Interviewer: The target is a bacterial anti-sigma factor antagonist, with this sequence: MAQVNRRTVGDVSIVALTGNITIGVGDVVLRGAVQDELNDGSTKILLDLKNVTTIDSSGIGELVSAYTTATNRGAKLKLVNLPPKIHDILAITQLITVFDVYDTEDEAVKSFA

The starting design is a 75-residue minibinder: SEAEREARKKAIRKIIAKLMDQFKDAFDQVYDLAEKMKKTSSGKKLAEYKKRIKELQKEIQALVAEIFRLGPMLN

Folding the sequences together gives this model.
């Protein structure tokens, strides 16, 4: 099961993901949420992963796709609040260096300035 | 023409889809090897797994770089 909540801090769009970002449901939820933000004209997108339980290759693939799509549209997509399990997955696959990752929302929001 | 541009984009999407499949496969292999490392006490197997992970990490970086290079061509 996966859920998304969208909110704004200044001109930064925050997309909070909850649950399993995995093949079938969570990957589709992630894709849809990012596309909605871009279609709404957002240029500063922050994915909040605090409540993500797990992620599989399809979820990771969607993160790569979301980053690519955002960049192609002139937007920036960043990550914040990686739970230890998610951080370790990105670290061992060396995807942690591909994404712009922050420890706190405040730091992430300031980074878009 | 518009038809020619859409055909090129379709071809590029097919390439990106293949790269994404290769990426997901490499990701799964790293994850499986990392799980095996948690369960082994053999120094030889641990070294073998670490070496294979390093190879897969290079593959993942190359695949992601190529996906990023091709993405703008869809605009």
């Amino acid at each position: 099961m996966a859920q998304v909540n969208r909110r704004t801090v200044g001109d930064v769009s925050i997309v909070a993901l909850t649950g399993n970002i995995t093949i079938g449901v969570g990957d589709v939820v992630l894709r849809g949420a990012v596309q909605d933000e871009l279609n709404d004209g957002s240029t500063k997108i922050l994915l909040d992963l605090k409540n993500v339980t797990t992620i599989d290759s399809s979820g990771i693939g969607e993160l790569v796709s979301a980053y690519t799509t955002a960049t192609n549209r002139g937007a920036k997509l960043k990550l914040v609040n990686l739970p230890p399990k998610i951080h370790d997955i990105l670290a061992i696959t060396q995807l942690i260096t591909v994404f712009d990752v922050y420890d706190t929302e405040d730091e992430a929001v300031k980074s878009f300035a | 023409s518009e038809a020619e541009r859409e055909a090129r984009k379709k071809a590029i999407r097919k390439i990106i889809a293949k790269l994404m499949d290769q990426f997901k496969d490499a990701f799964d292999q790293v994850y499986d090897l990392a799980e095996k490392m948690k369960k082994t006490s053999s120094g030889k197997k641990l070294a073998e797994y670490k070496k294979r992970i390093k190879e897969l990490q290079k593959e993942i970086q190359a695949l992601v770089a190529e996906i990023f290079r091709l993405g703008p061509m869809l605009n």

Where do they meet?

Designer: On a mostly helical face of the target, where Ile60, Val64, Ile89, Leu95 and Val98 form a hydrophobic patch edged by polar residues. The binder's first helix lays Met20, Phe23, Phe27 and Tyr31 across it, while its Asp28 hydrogen-bonds to target Ser57. Its second helix contributes its own Ile60, Val64 and Phe68, and its Gln57 hydrogen-bonds to target Gln94 and the backbone of target Ile92. Nothing here is measured: all structures and effects on binding are a model's predictions.

Interviewer: Each variant is compared with the incumbent, the best design so far. What does K24N/F27T do to the starting design?

Designer: It is predicted to be very harmful. In the binder's first helix, Lys24 rests against target Ser57, and Phe27 covers target Asp56, Ser57, Ile60, Ile89 and Thr93. The model cannot place the variant reliably, so its contacts are unknown. Losing a central aromatic ring is a plausible cause, but neither substitution is isolated.

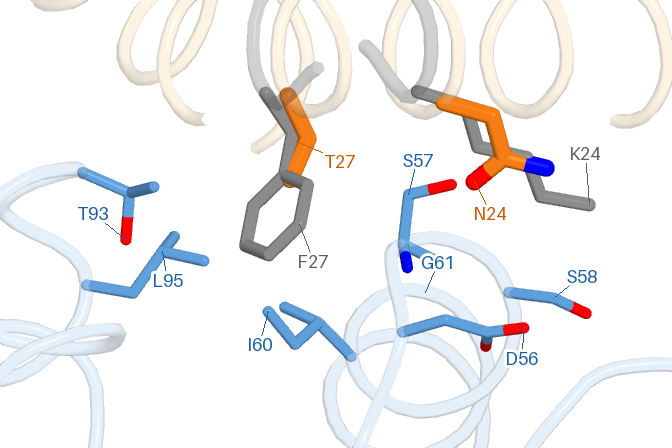
K24N/F27T is shown with old side chains in gray, new ones in orange, and target residues including Ser57, Ile60 and Thr93 in blue. Throughout, dashed lines are the polar contacts of just the one model drawn; the text follows the consensus of the predictions, so the two can differ.

Interviewer: And K24N/F27M?

Designer: That is a predicted loss too, though a smaller one. Binder Met27 keeps target Ser57, Ile60 and Thr93 but gives up Asp56 and Ile89, and binder Asn24 only grazes the surface. Nearby contacts shift, with binder Tyr31 gaining a hydrogen bond to the backbone of target Ile55. Since both variants carry Asn24, methionine appears to suit position 27 better than threonine, probably because it is longer and more hydrophobic.

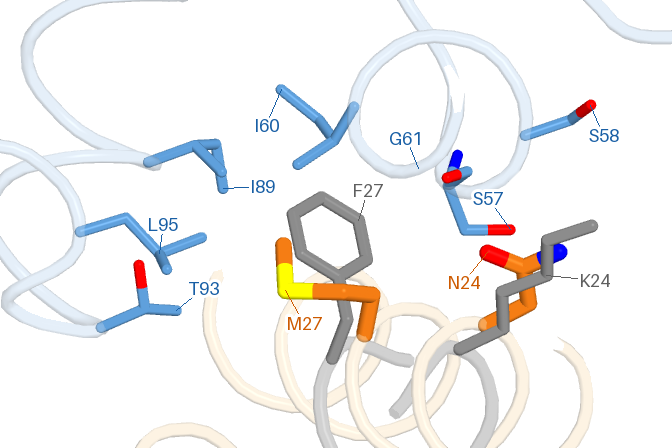
K24N/F27M is shown with target residues including Ser57, Ile60, Ile89 and Thr93.

Interviewer: What about Q61M, in the second helix?

Designer: The calculation favors it, and it becomes the incumbent. Binder Gln61 hardly reaches target Gln94 and Thr97, whereas methionine settles against target Gln94 and Val98. A flexible nonpolar chain probably suits that valine better than an amide does.

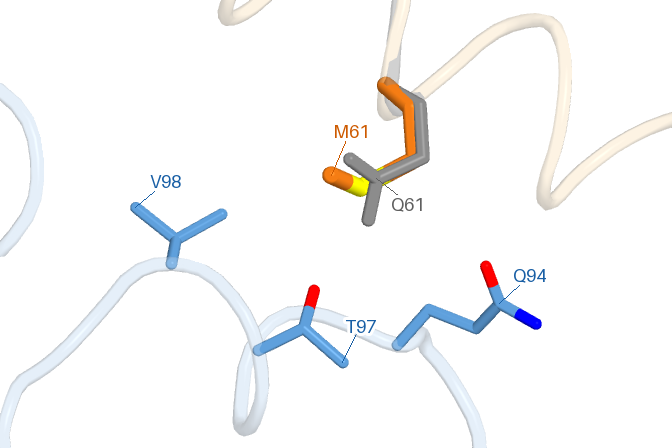
Q61M is shown beside target Gln94, Thr97 and Val98.

Interviewer: With Met61 carried forward, how does Y31F fare?

Designer: The variant is less likely to bind, by the model. Either ring at this first-helix position lies against target Ile89, so the contacts do not explain why removing the hydroxyl hurts here.

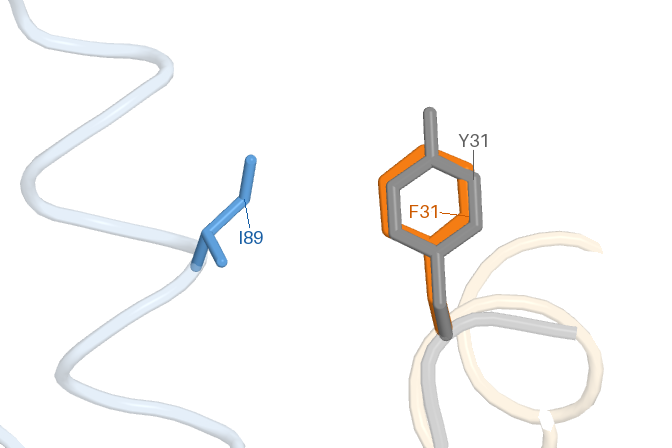
Y31F is shown next to target Ile89.

Interviewer: What happens with M61L?

Designer: It is predicted to be neutral, so Met61 stays. Leucine keeps the contact with target Gln94 and loses the one with Val98. Reaching that valine therefore may not be the whole reason for methionine's advantage over glutamine, and nonpolar character may matter more.

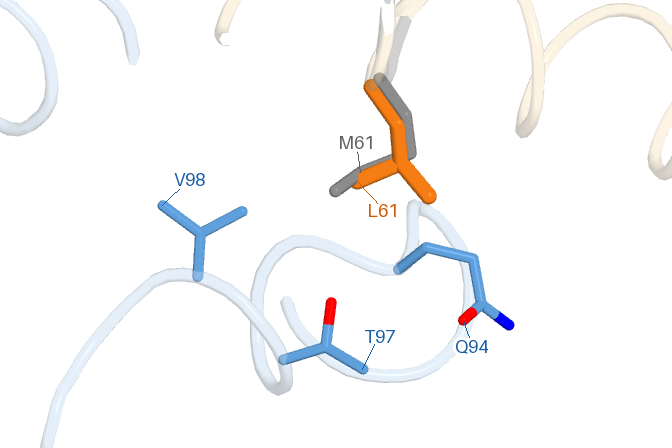
M61L is shown with target Gln94, Thr97 and Val98.

Interviewer: And P72D, at the end of the second helix?

Designer: That is predicted to be strongly deleterious. In the incumbent, binder Pro72 only brushes target Asn72, and aspartate does the same, so the contacts offer no explanation. One possibility is that a negative charge sits poorly at a helix's C-terminal end, where it opposes the helix dipole.

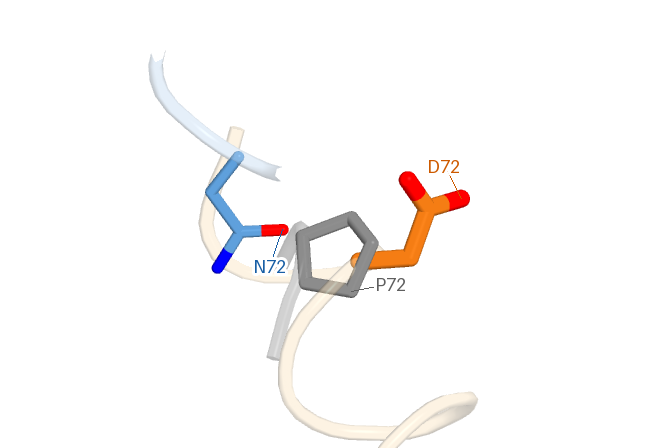
P72D is shown near target Asn72.

Interviewer: What does F27M/Y31F give?

Designer: A predicted gain, and the new incumbent. Binder Met27 holds target Ser57, Ile60 and Thr93 while releasing Asp56 and Ile89. Where binder Tyr31 met only target Ile89, Phe31 also spreads over Ile55, Asp56, Ser57 and Ile60. Elsewhere, the binder adds contacts at target Ser58, Gly61 and Thr93, and its Val30 leaves target Ile92.

Y31F alone is disfavored, as is F27M alongside K24N, so context matters. My inference is that the slimmer methionine makes room for the ring one helical turn away to settle deeper.

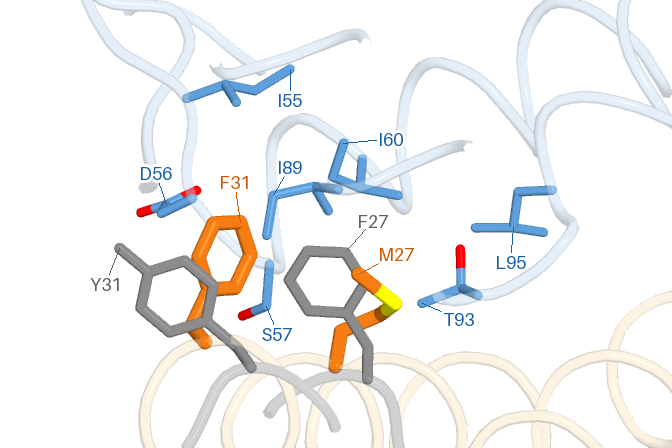
F27M/Y31F is shown with target residues including Ile55, Asp56, Ser57, Ile60 and Ile89.

Interviewer: The incumbent now carries Met27, Phe31 and Met61. What of M20F/Q57R?

Designer: The pair is predicted to be harmless, but no improvement. In the first helix, binder Phe20 keeps methionine's contact with target Val64 and trades target Gly61 for Ser65. In the second, binder Arg57 still lies along target Thr93 and Gln94, but its hydrogen bond goes to the backbone of target Ile92 instead of to Gln94.

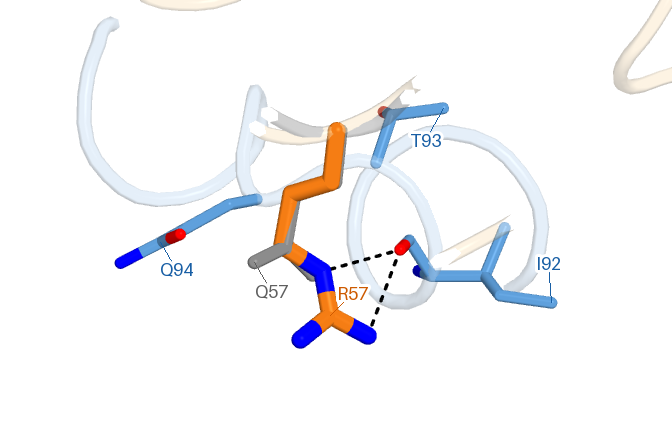
Q57R, from M20F/Q57R, is shown with target Ile92, Thr93 and Gln94.

Interviewer: And Q57R by itself?

Designer: The calculation neither favors nor disfavors it. The same exchange appears, with a hydrogen bond to target Gln94 replaced by one to the backbone of target Ile92, and the two may be worth about the same. This also suggests that M20F has little effect in the pair.

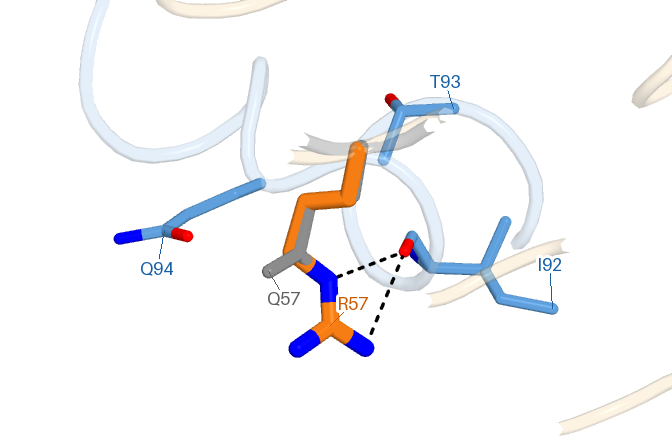
Q57R is shown beside target Ile92, Thr93 and Gln94.

Interviewer: How about Q57L?

Designer: It brings a large predicted loss. Leucine still touches target Thr93 and Gln94, but its side chain cannot hydrogen-bond. Other contacts go as well: binder Val30 with target Thr93, binder Phe31 with target Ile55, and binder Ile53 with target Ile92. The polar groups on this edge of the target seem to need a partner, which may also steady the surrounding interface.

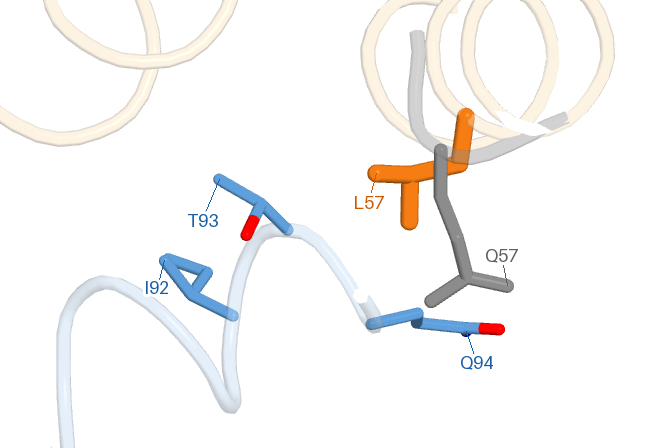
Q57L is shown with target Ile92, Thr93 and Gln94.

Interviewer: What does P72S do?

Designer: The prediction is neutral. Serine, like proline, makes only glancing contact with target Asn72, and binder Phe31 loses target Ser57 at no evident cost. Proline thus looks dispensable, which points to aspartate itself as the trouble in P72D.

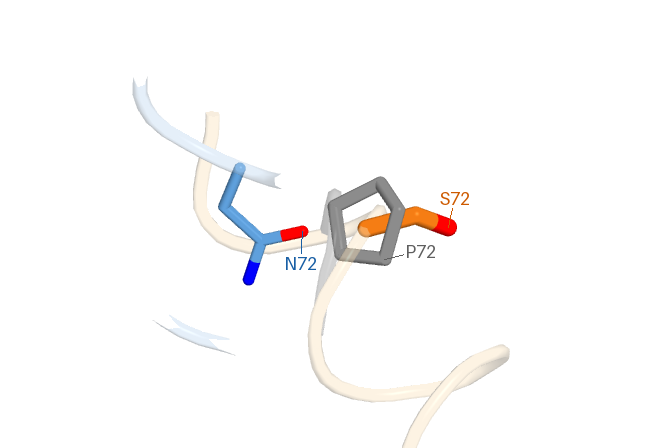
P72S is shown near target Asn72.

Interviewer: And D28S/Q57R?

Designer: By the model, this variant is about as likely to bind as the incumbent. In the first helix, binder Ser28 scarcely reaches target Ser57, so the aspartate's hydrogen bond is gone. Binder Arg57 again bonds to the backbone of target Ile92 in place of Gln94. Since Q57R alone is neutral, the bond from Asp28 seems to add little, perhaps because water competes for it.

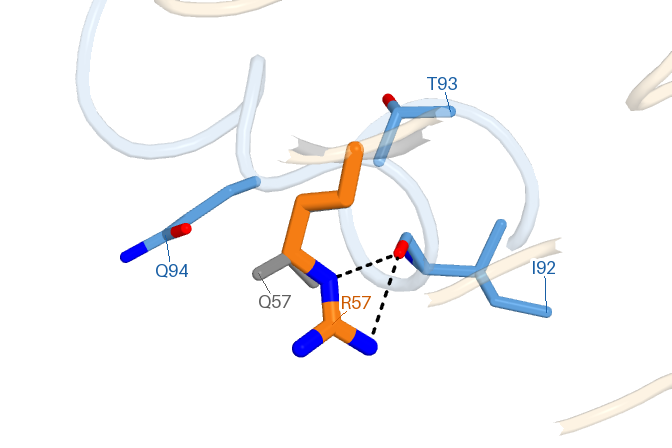
Q57R, from D28S/Q57R, is shown with target Ile92, Thr93 and Gln94.

Interviewer: What about F68L, late in the second helix?

Designer: It is predicted to be harmless, and the incumbent stands. Leucine keeps target Tyr67 and Thr68 but falls short of Val98. Binder Ile67 picks up target Thr68, while binder Lys24 leaves target Ser57 and binder Gly71 loses its backbone hydrogen bond to target Asn72. A smaller hydrophobic side chain apparently suffices here.

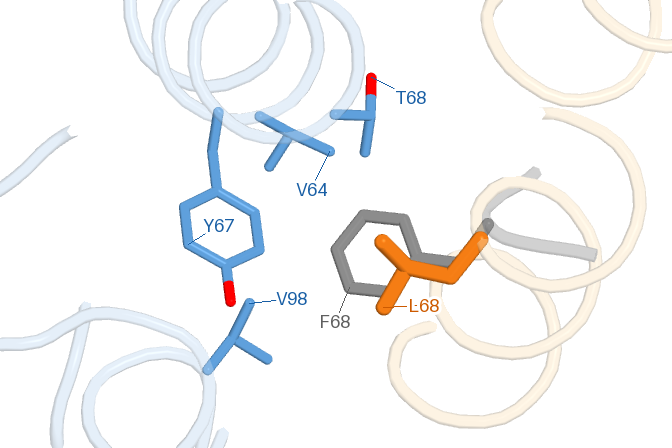
F68L is shown with target Val64, Tyr67, Thr68 and Val98.

Interviewer: How does E2D/Q57R compare?

Designer: There is no predicted gain or loss. Binder position 2, at the start of the first helix, has no lasting contact with the target as either acid. Binder Arg57 repeats its switch of hydrogen bond from target Gln94 to the Ile92 backbone, so the result matches Q57R alone.

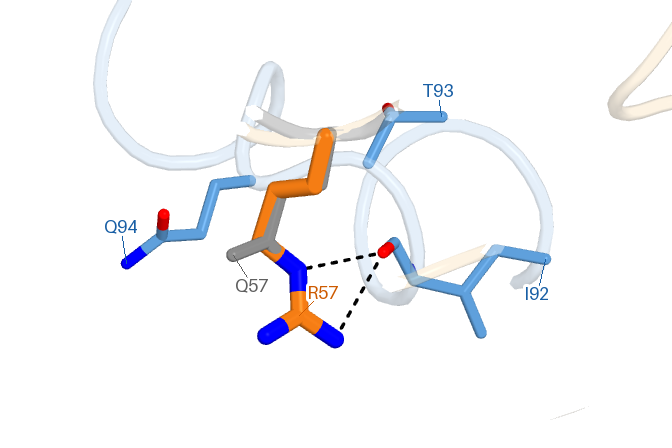
Q57R, from E2D/Q57R, is shown with target Ile92, Thr93 and Gln94.

Interviewer: And Q57S/F68L?

Designer: Together they are predicted to be neutral. Binder Ser57 loses target Gln94 but stays against Thr93 and hydrogen-bonds to its backbone. Binder Leu68 again keeps target Tyr67 and Thr68 without Val98. Glutamine, arginine and serine all make a hydrogen bond from position 57 and leucine does not, so that ability seems more important than size.

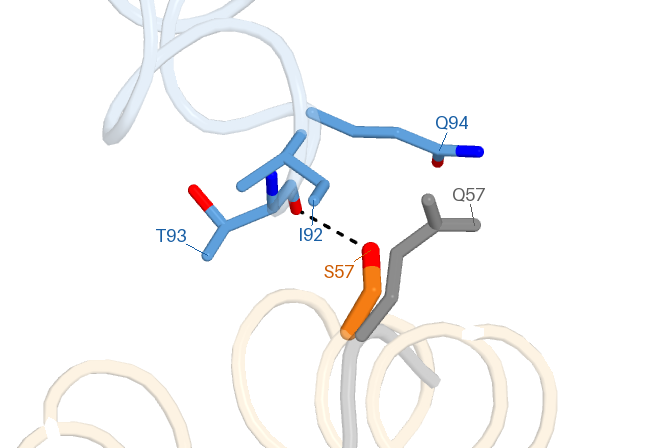
Q57S, from Q57S/F68L, is shown with target Ile92, Thr93 and Gln94.

Interviewer: What happens with F31L/K50R?

Designer: The calculation disfavors it. Binder Leu31 touches only target Thr93, giving up the ring's contacts with target Ile55, Asp56, Ser57, Ile60 and Ile89. Other contacts rearrange: binder Ile60 loses target Leu95, for example, while binder Val30 regains target Ile92. Binder position 50, in the second helix, makes no persistent contact as lysine or arginine, so F31L is the likelier cause, though no variant isolates it.

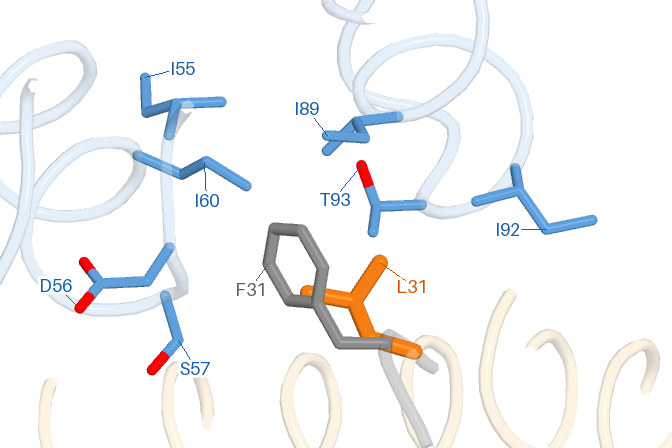
F31L, from F31L/K50R, is shown with target residues including Ile55, Ile60, Ile89 and Thr93.

Interviewer: Which design is best overall?

Designer: The one carrying F27M/Y31F/Q61M. By the model, it is far more likely to bind than the starting design, and its interface is predicted with confidence.

Its sequence is: SEAEREARKKAIRKIIAKLMDQFKDAMDQVFDLAEKMKKTSSGKKLAEYKKRIKELQKEIMALVAEIFRLGPMLN

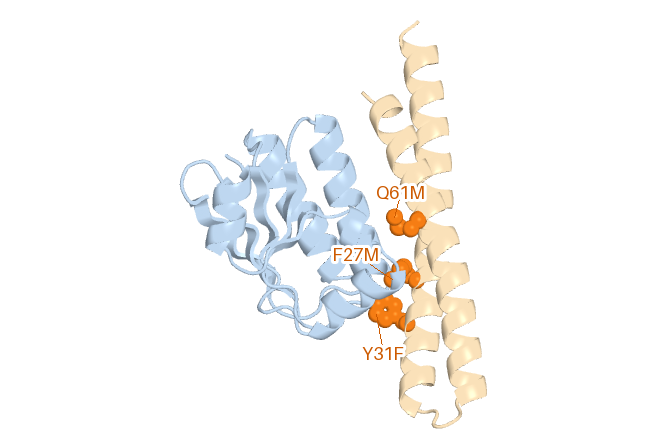
The whole final complex is shown with the target in pale blue, the binder in pale orange, and side chains that differ from the start as orange spheres.

Interviewer: So what does this target want from a binder?

Designer: The predictions favor a hydrophobic face built from both helices. On the first, they favor Met27 together with Phe31, covering the target around Ser57, Ile60 and Ile89. On the second, they favor methionine or leucine at 61, beside target Gln94, and a hydrogen-bonding side chain at 57, facing the target's Ile92 to Gln94 stretch. Binder Phe23, Val30, Ile60 and Val64 also line the modelled interface, though no variant tests them.

The calculation tolerates phenylalanine at binder position 20, leucine at 68, and serine at 28 or 72. It argues most strongly against leucine at 57, aspartate at 72, and threonine at 27 combined with asparagine at 24. It also disfavors K24N/F27M, Phe31 while Phe27 remains, and probably the loss of the ring at 31. Positions 27 and 31 are therefore best chosen together, with the predictions favoring a flexible nonpolar chain beside an aromatic ring.